# Fitting a nanobody to a DUF2922 protein

A helix and a neighbouring strand form the surface that this nanobody covers on its target, a DUF2922 domain-containing protein from Bacillaceae. Every structure and binding effect here is computed, not measured.

Target sequence: MPYHIKVYVIGREQPIYESIRDDGDVNKAAKSIDGALTENKIVSFGVMKEDEVLVRSENVTHVEITETSKS

Starting nanobody: QVQLQESGGGLVQPGGSLRLSCIASGRTSNINEMGWFRQVPGKERTFVSGISRSGRVKYYVNSVKGRFTISRDRAKNTVYLQMNSLKPEDTAVYYCAAAESYGRYDYWGQGTQVTVSS

Folding the sequences together gives this model.
Amino acid sequence: MPYHIKVYVIGREQPIYESIRDDGDVNKAAKSIDGALTENKIVSFGVMKEDEVLVRSENVTHVEITETSKS
Amino acid sequence: QVQLQESGGGLVQPGGSLRLSCIASGRTSNINEMGWFRQVPGKERTFVSGISRSGRVKYYVNSVKGRFTISRDRAKNTVYLQMNSLKPEDTAVYYCAAAESYGRYDYWGQGTQVTVSS
């Protein structure tokens, strides 16, 4: 089941990272992201347009996950 | 255990807005996710939106994305659902829910009715 991840930071209306993933378990992704933002000063969200996206966790306003359904 | 108390439901016209609130009490230290589900009579309860413990990972189903915003105030153990641009299709009983494990909602509120009608 595919899901869309978007990462937002302070001062920008557009996401600085977005990707569509189909790795099966959106809940594992959510747990990993929430944990990383809580425990690390700098978080890598992966590669977008050939560049690794690194963000200071304090600058992340939220990470948005959208899927067809979660039941 | 964990008790959830919802408020903020009501009757609004299409295009209107409502803000739902859910206060969590009890043993909340083990809660990793809170969220909102909705149910239309005769149909199964469906997920609407969720938010992580830190408040920084937010989930939305496509049908509400851009119209609904979930947020939380950790100090008050409260989760909010701001519902804008409401449509008749949003009419349902909305339930607050809490999960100890991501994606497994173990605790439920009593529900609050949202009715969108012209």

Numbering is sequential along each chain rather than by an antibody scheme. Each step edits the current lead, the best design so far.

## CDR2 and the target strand

The starting design has no reliable pose, so its CDR2 residues R56 and K58 have no assignable contacts. Is there any binding benefit from R56L with K58H?

Yes, a predicted benefit, and this becomes the current lead. L56 rests on target L37 and H58 on target H62. Both form backbone hydrogen bonds with target V63, and H58 adds one with I65. Leucine's hydrophobic contact may anchor this strand pairing, though neither swap can take sole credit.

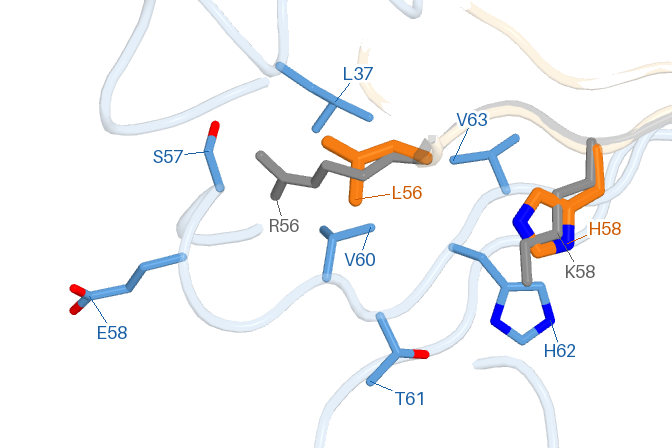
R56L and K58H near target L37, H62 and V63, with old side chains gray, new ones orange and target residues blue. In every panel, a dashed line is a polar contact in that particular model; the discussion ignores those that don't recur across predictions.

Binder V57 nestles against target I33, D34 and I65. Does V57W help or harm binding?

It harms predicted binding badly. No dependable pose remains, probably because tryptophan cannot fit between helix and strand.

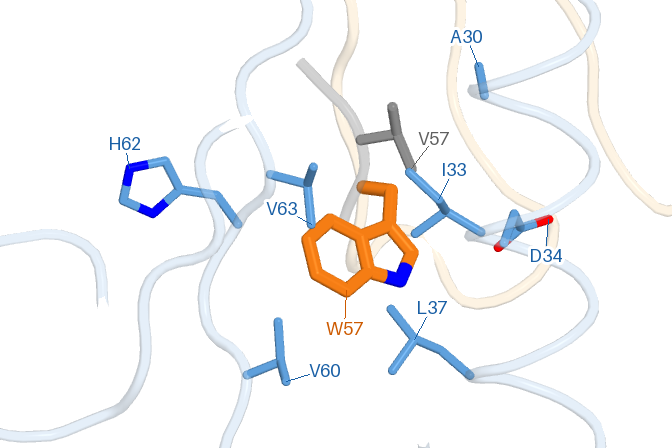
V57W beside target I33, D34 and V63.

## CDR2 and CDR3 across helix and strand

Binder L56 touches target L37, while Y102 in CDR3 covers target N27, A30 and K31 and hydrogen-bonds to D34. With L56S and Y102G, does binding drop?

Yes, steeply in the prediction, and the pose becomes uncertain. Both swaps remove packing surface, so either could be responsible.

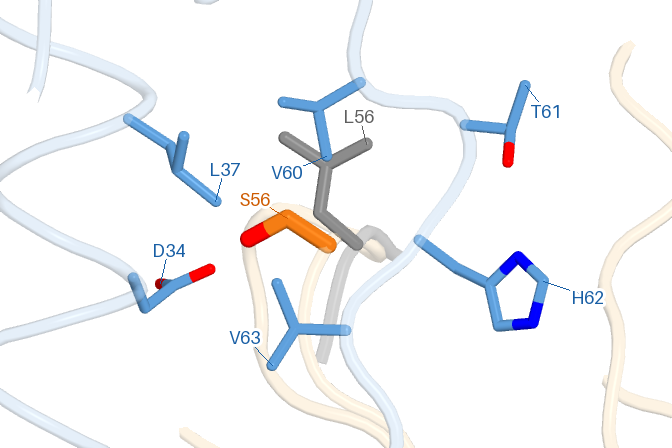
L56S near target L37 and V63, overlaid on the earlier pose.

Binder S52 and Y102 both hydrogen-bond to target D34. Would you expect S52G with Y102L to help engagement?

No, the pair should hinder it greatly. The binder has no clear placement, perhaps from losing the serine's bond, the aromatic ring, or both.

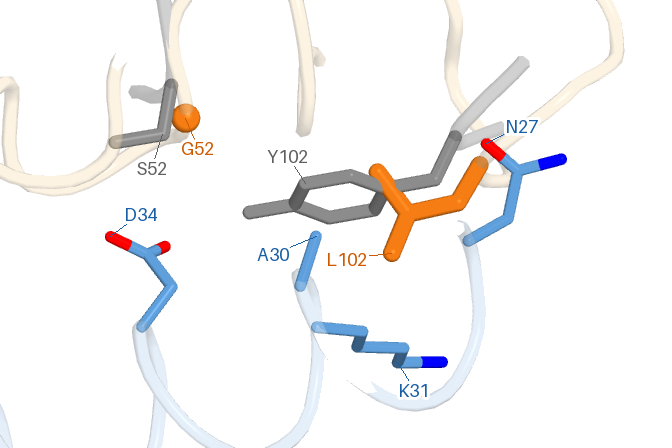
S52G and Y102L with target N27, A30, K31 and D34.

Binder L56 meets target L37, and Y59 lies against target I65 and K70. Is anything gained from L56Y with Y59Q?

Nothing: they are a major predicted liability, leaving no convincing pose. Tyrosine may crowd position 56, or glutamine may be too polar for 59.

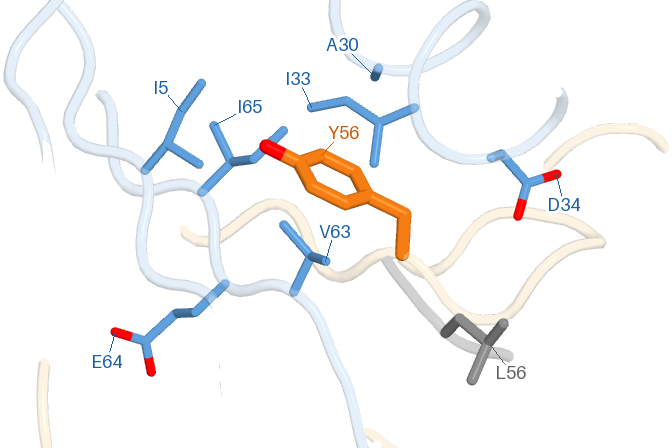
L56Y overlaid on the earlier pose, with target D34, V63 and I65.

Binder H58 leans on target H62 and pairs with the strand. Does H58R help or harm?

Neither, really: predicted binding is about level, and the lead keeps histidine. Arginine makes the same contacts, and binder N62 gains a hydrogen bond to the backbone of target T68. Pairing through the backbone probably leaves some freedom in the side chain.

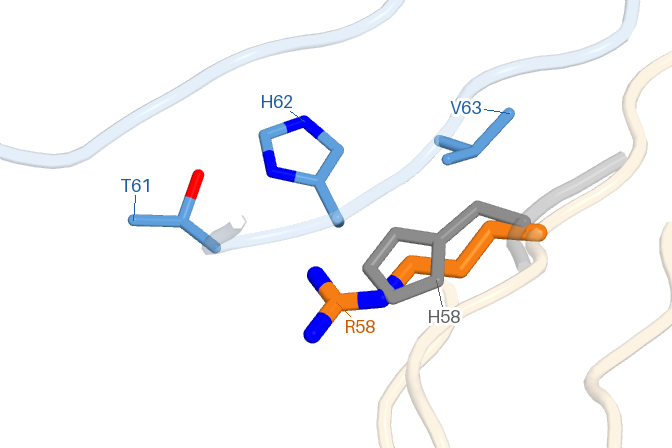
H58R beside target T61, H62 and V63.

Binder H58 bonds to target V63 and I65, while G103 only grazes target N27, K70 and S71. Does binding fall with H58P and G103K?

Yes, it is predicted to fall sharply, with no settled pose. Proline lacks the backbone NH used in strand pairing, a plausible cause, although lysine may contribute.

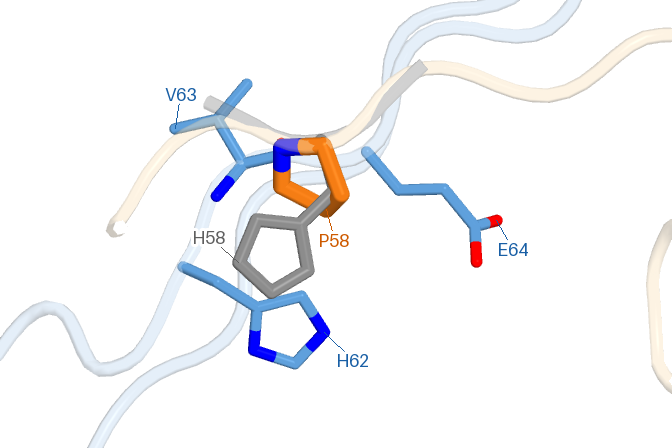
H58P overlaid on the earlier pose, near target H62, V63 and E64.

Binder Y102 lies over target N27, A30 and K31 and hydrogen-bonds to D34. Should Y102F help the binder engage?

Yes, it is predicted to help, and it joins the lead. Phenylalanine keeps those helix contacts and packs against target D34 without the bond. The ring apparently matters more than the hydroxyl.

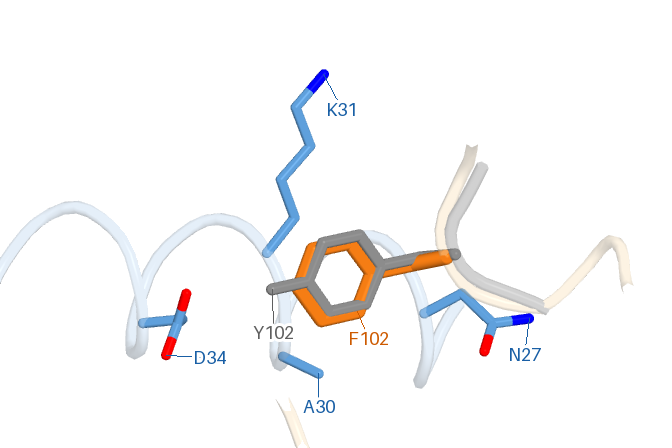
Y102F against target N27, A30, K31 and D34.

Binder S54 also hydrogen-bonds to target D34. Any benefit from S54T?

None, and the predicted cost is large. Threonine keeps the bond, while binder F102 loses touch with target N27. The added methyl may shift the fit, but the contacts hardly explain so large a loss.

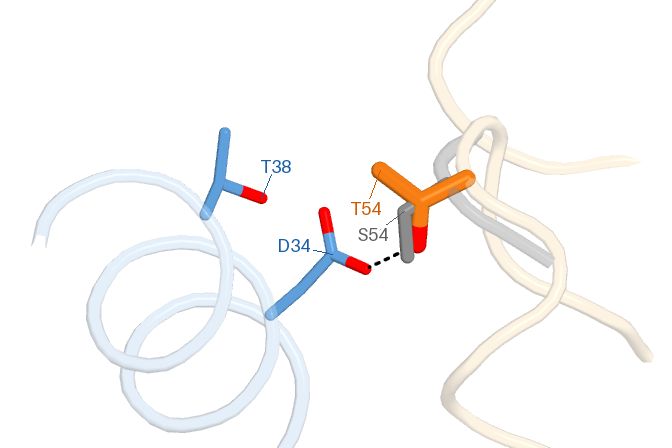
S54T near target D34 and T38.

Binder H58 touches target H62, and F102 spans the helix from N27 to D34. Do H58M and F102S help or harm?

They harm modelled binding. Methionine preserves histidine's contacts and binder V57 gains one with target V63, but S102 merely brushes target K31. The missing ring is the likelier cause.

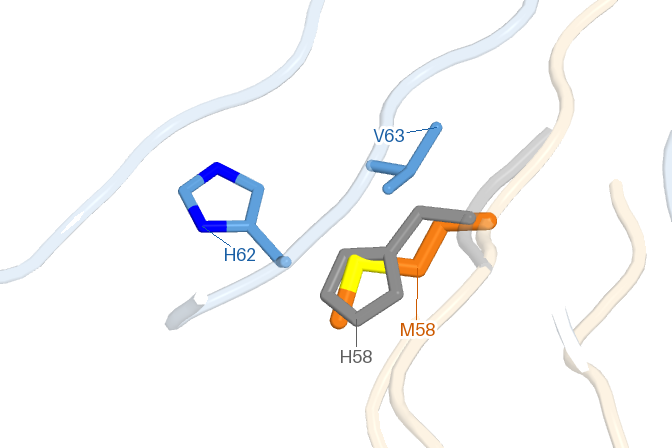
H58M beside target H62 and V63.

## The hydrophobic patch along the helix

Binder Y59 now contacts target V26 and I65, while M34 in CDR1 has no lasting target contact. With M34T and Y59M, does binding drop?

No, predicted binding climbs greatly, and both swaps enter the lead. M59 settles on target V26 and A30, and T34 still has no steady partner. Flexible methionine may suit this nonpolar patch, though an indirect effect of T34 cannot be excluded.

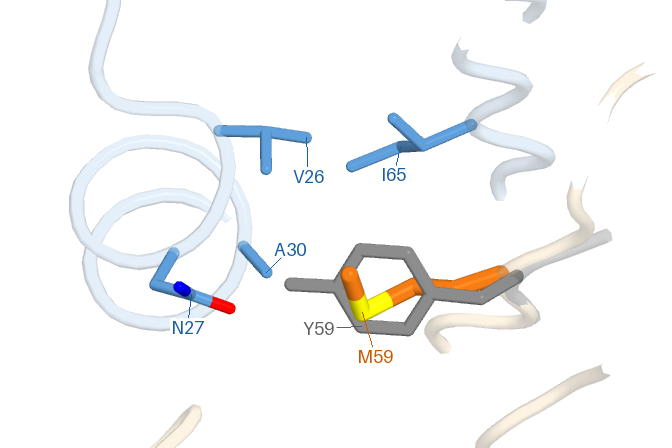
Y59M among target V26, N27, A30 and I65.

Binder V57 fits among target A30, I33, D34 and I65, with M59 on V26 and A30. Would you expect V57L with M59S to help?

No, they should hinder engagement severely. L57 trades target I33 and D34 for V63, and S59 only skims I65. Binder S52 also stops packing against target D34, and F102 against N27. Crowding at 57 and a gap at 59 are both plausible.

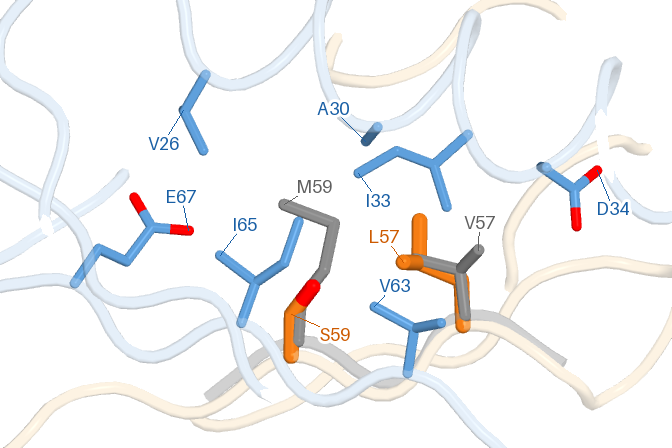
V57L and M59S with target V26, A30, I33 and I65.

Binder L56 rests on target L37 and bonds to the backbone of V63. Does L56T bring any benefit?

No, it is a serious predicted liability. Threonine keeps the backbone bond but touches target H62 instead of L37, suggesting that leucine's hydrophobic reach to the helix matters.

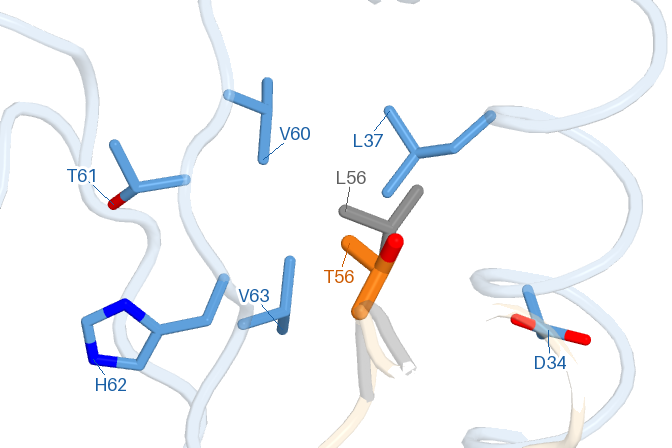
L56T near target L37, H62 and V63.

Binder F102 covers target N27, A30, K31 and D34. Is F102N a help or a harm?

A harm, by prediction. Asparagine holds no steady contact and binder M59 leaves target V26, although binder S101 gains a backbone hydrogen bond to target K31. One bond apparently cannot replace the ring's broad packing.

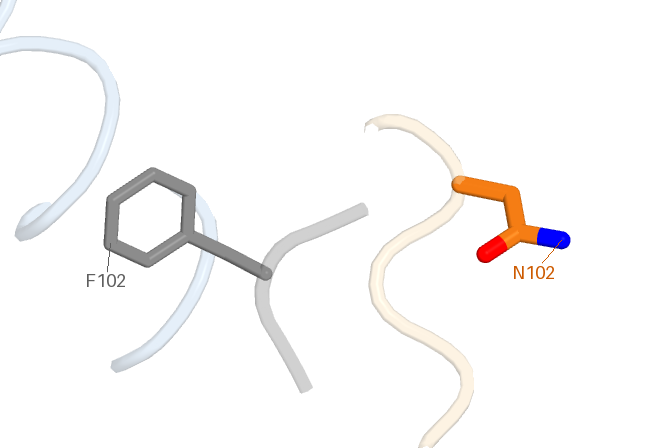
F102N, with the old binder overlaid on the new pose.

## Polar contacts and their neighbours

Binder S52 hydrogen-bonds to target D34, and H58 sits against target H62. Does binding drop with S52D and H58N?

Yes, computed binding plunges, and no trustworthy pose emerges. Aspartate probably repels target D34, though the asparagine's share is unknown.

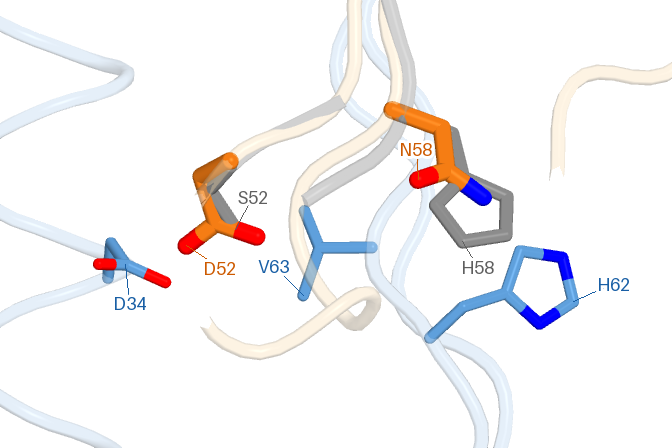
S52D and H58N overlaid on the earlier pose, with target D34, H62 and V63.

Binder S54 bonds to target D34, and V57 lies between target I33 and I65. Would S54N with V57Y aid engagement?

No, they are expected to hinder it badly, and the pose is unresolved. Both enlarge side chains where space seems tight, consistent with S54T and V57W.

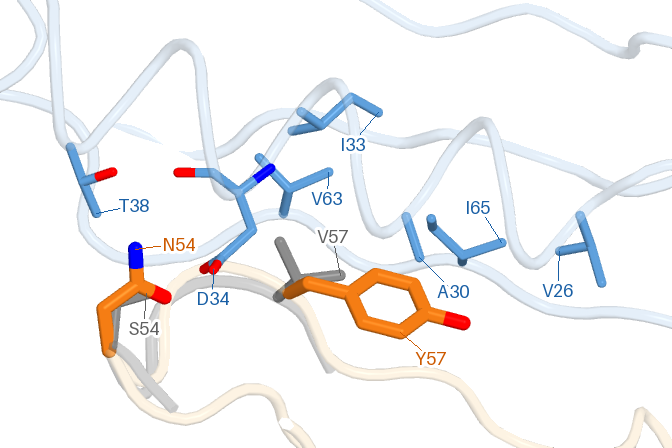
S54N and V57Y overlaid on the earlier pose, near target I33, D34 and I65.

Binder M59 touches target V26 and A30. Any gain from M59W?

None, with a heavy predicted penalty. Tryptophan contacts target A30 and I65 but misses V26. Its rigid bulk probably follows this surface less well than methionine does.

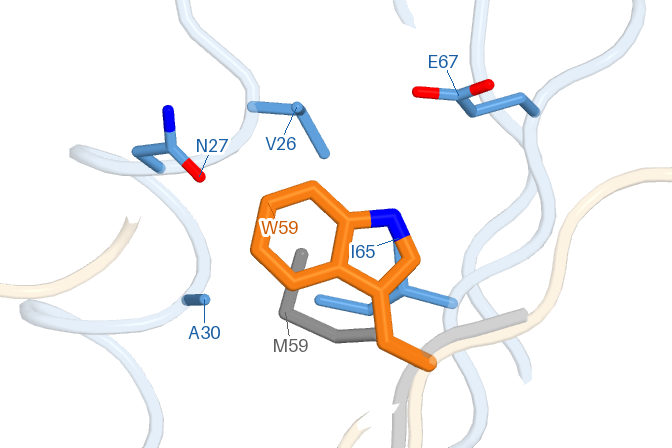
M59W among target V26, A30 and I65.

Binder H58 lies on target H62, and G103 just brushes target N27. Do H58L and G103R help or harm?

They harm predicted binding. Leucine retains the strand contacts and R103 forms a salt bridge with target D25, but binder M59 loses target V26 and F102 loses A30. The disturbed packing may outweigh the new charge pair.

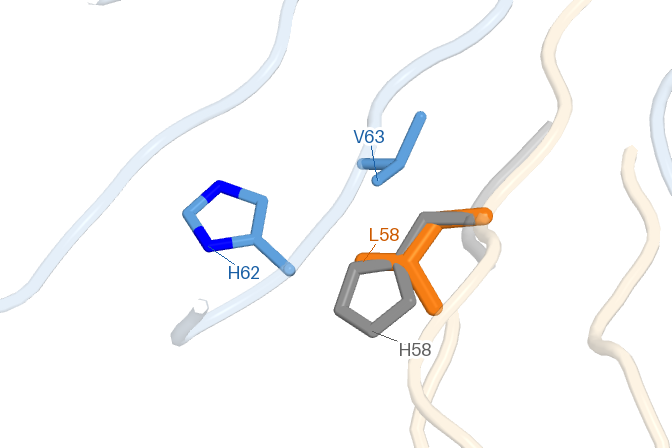
H58L beside target H62 and V63.

Binder G103 scarcely reaches target N27. Does binding drop with G103K alone?

Yes, it drops in the model. Lysine finds no steady partner, and the same two contacts vanish as in the previous step. A long side chain here probably displaces neighbouring packing.

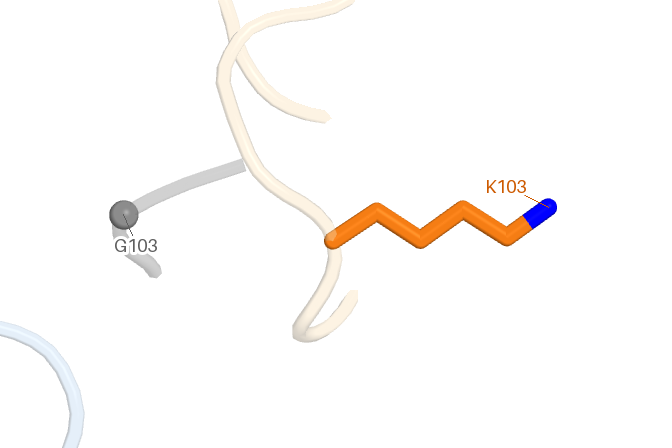
G103K, with the old binder overlaid on the new pose.

## The whole interface

The best design carries M34T, R56L, K58H, Y59M and Y102F. It has a confidently modelled interface and is predicted to bind far better than the start.

Final nanobody: QVQLQESGGGLVQPGGSLRLSCIASGRTSNINETGWFRQVPGKERTFVSGISRSGLVHMYVNSVKGRFTISRDRAKNTVYLQMNSLKPEDTAVYYCAAAESFGRYDYWGQGTQVTVSS

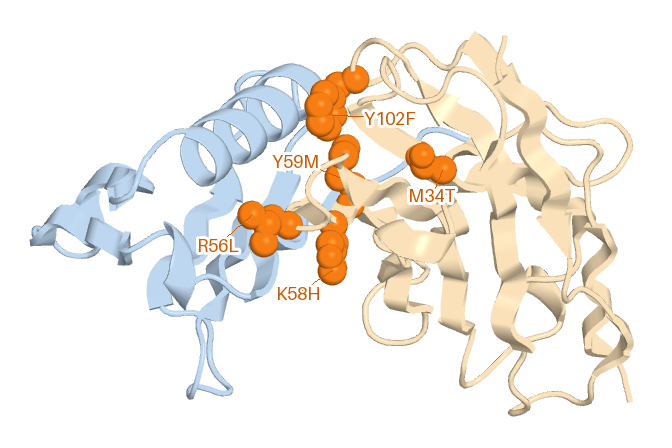
The final complex, with the target pale blue, the binder pale orange and side chains changed from the start as orange spheres.

The predictions favor a binder that pairs its backbone with the target strand while fitting side chains against the helix. Binder positions 56, 58, 60 and 62 supply the pairing with target V63, I65 and E67, and either histidine or arginine serves at 58.

Toward the helix, they favor leucine at binder position 56 for target L37, compact valine at 57, and phenylalanine at 102. Methionine at 59, tested alongside T34, covers target V26 and A30. Small serines at 52 and 54 bond to target D34, and glycine suits 103.

They disfavor extra bulk at 54 or 57, tryptophan at 59, small polar replacements for the hydrophobic contacts, and long positive side chains at 103. An acid at 52 and proline at 58 also look risky, though each appears only in a paired swap.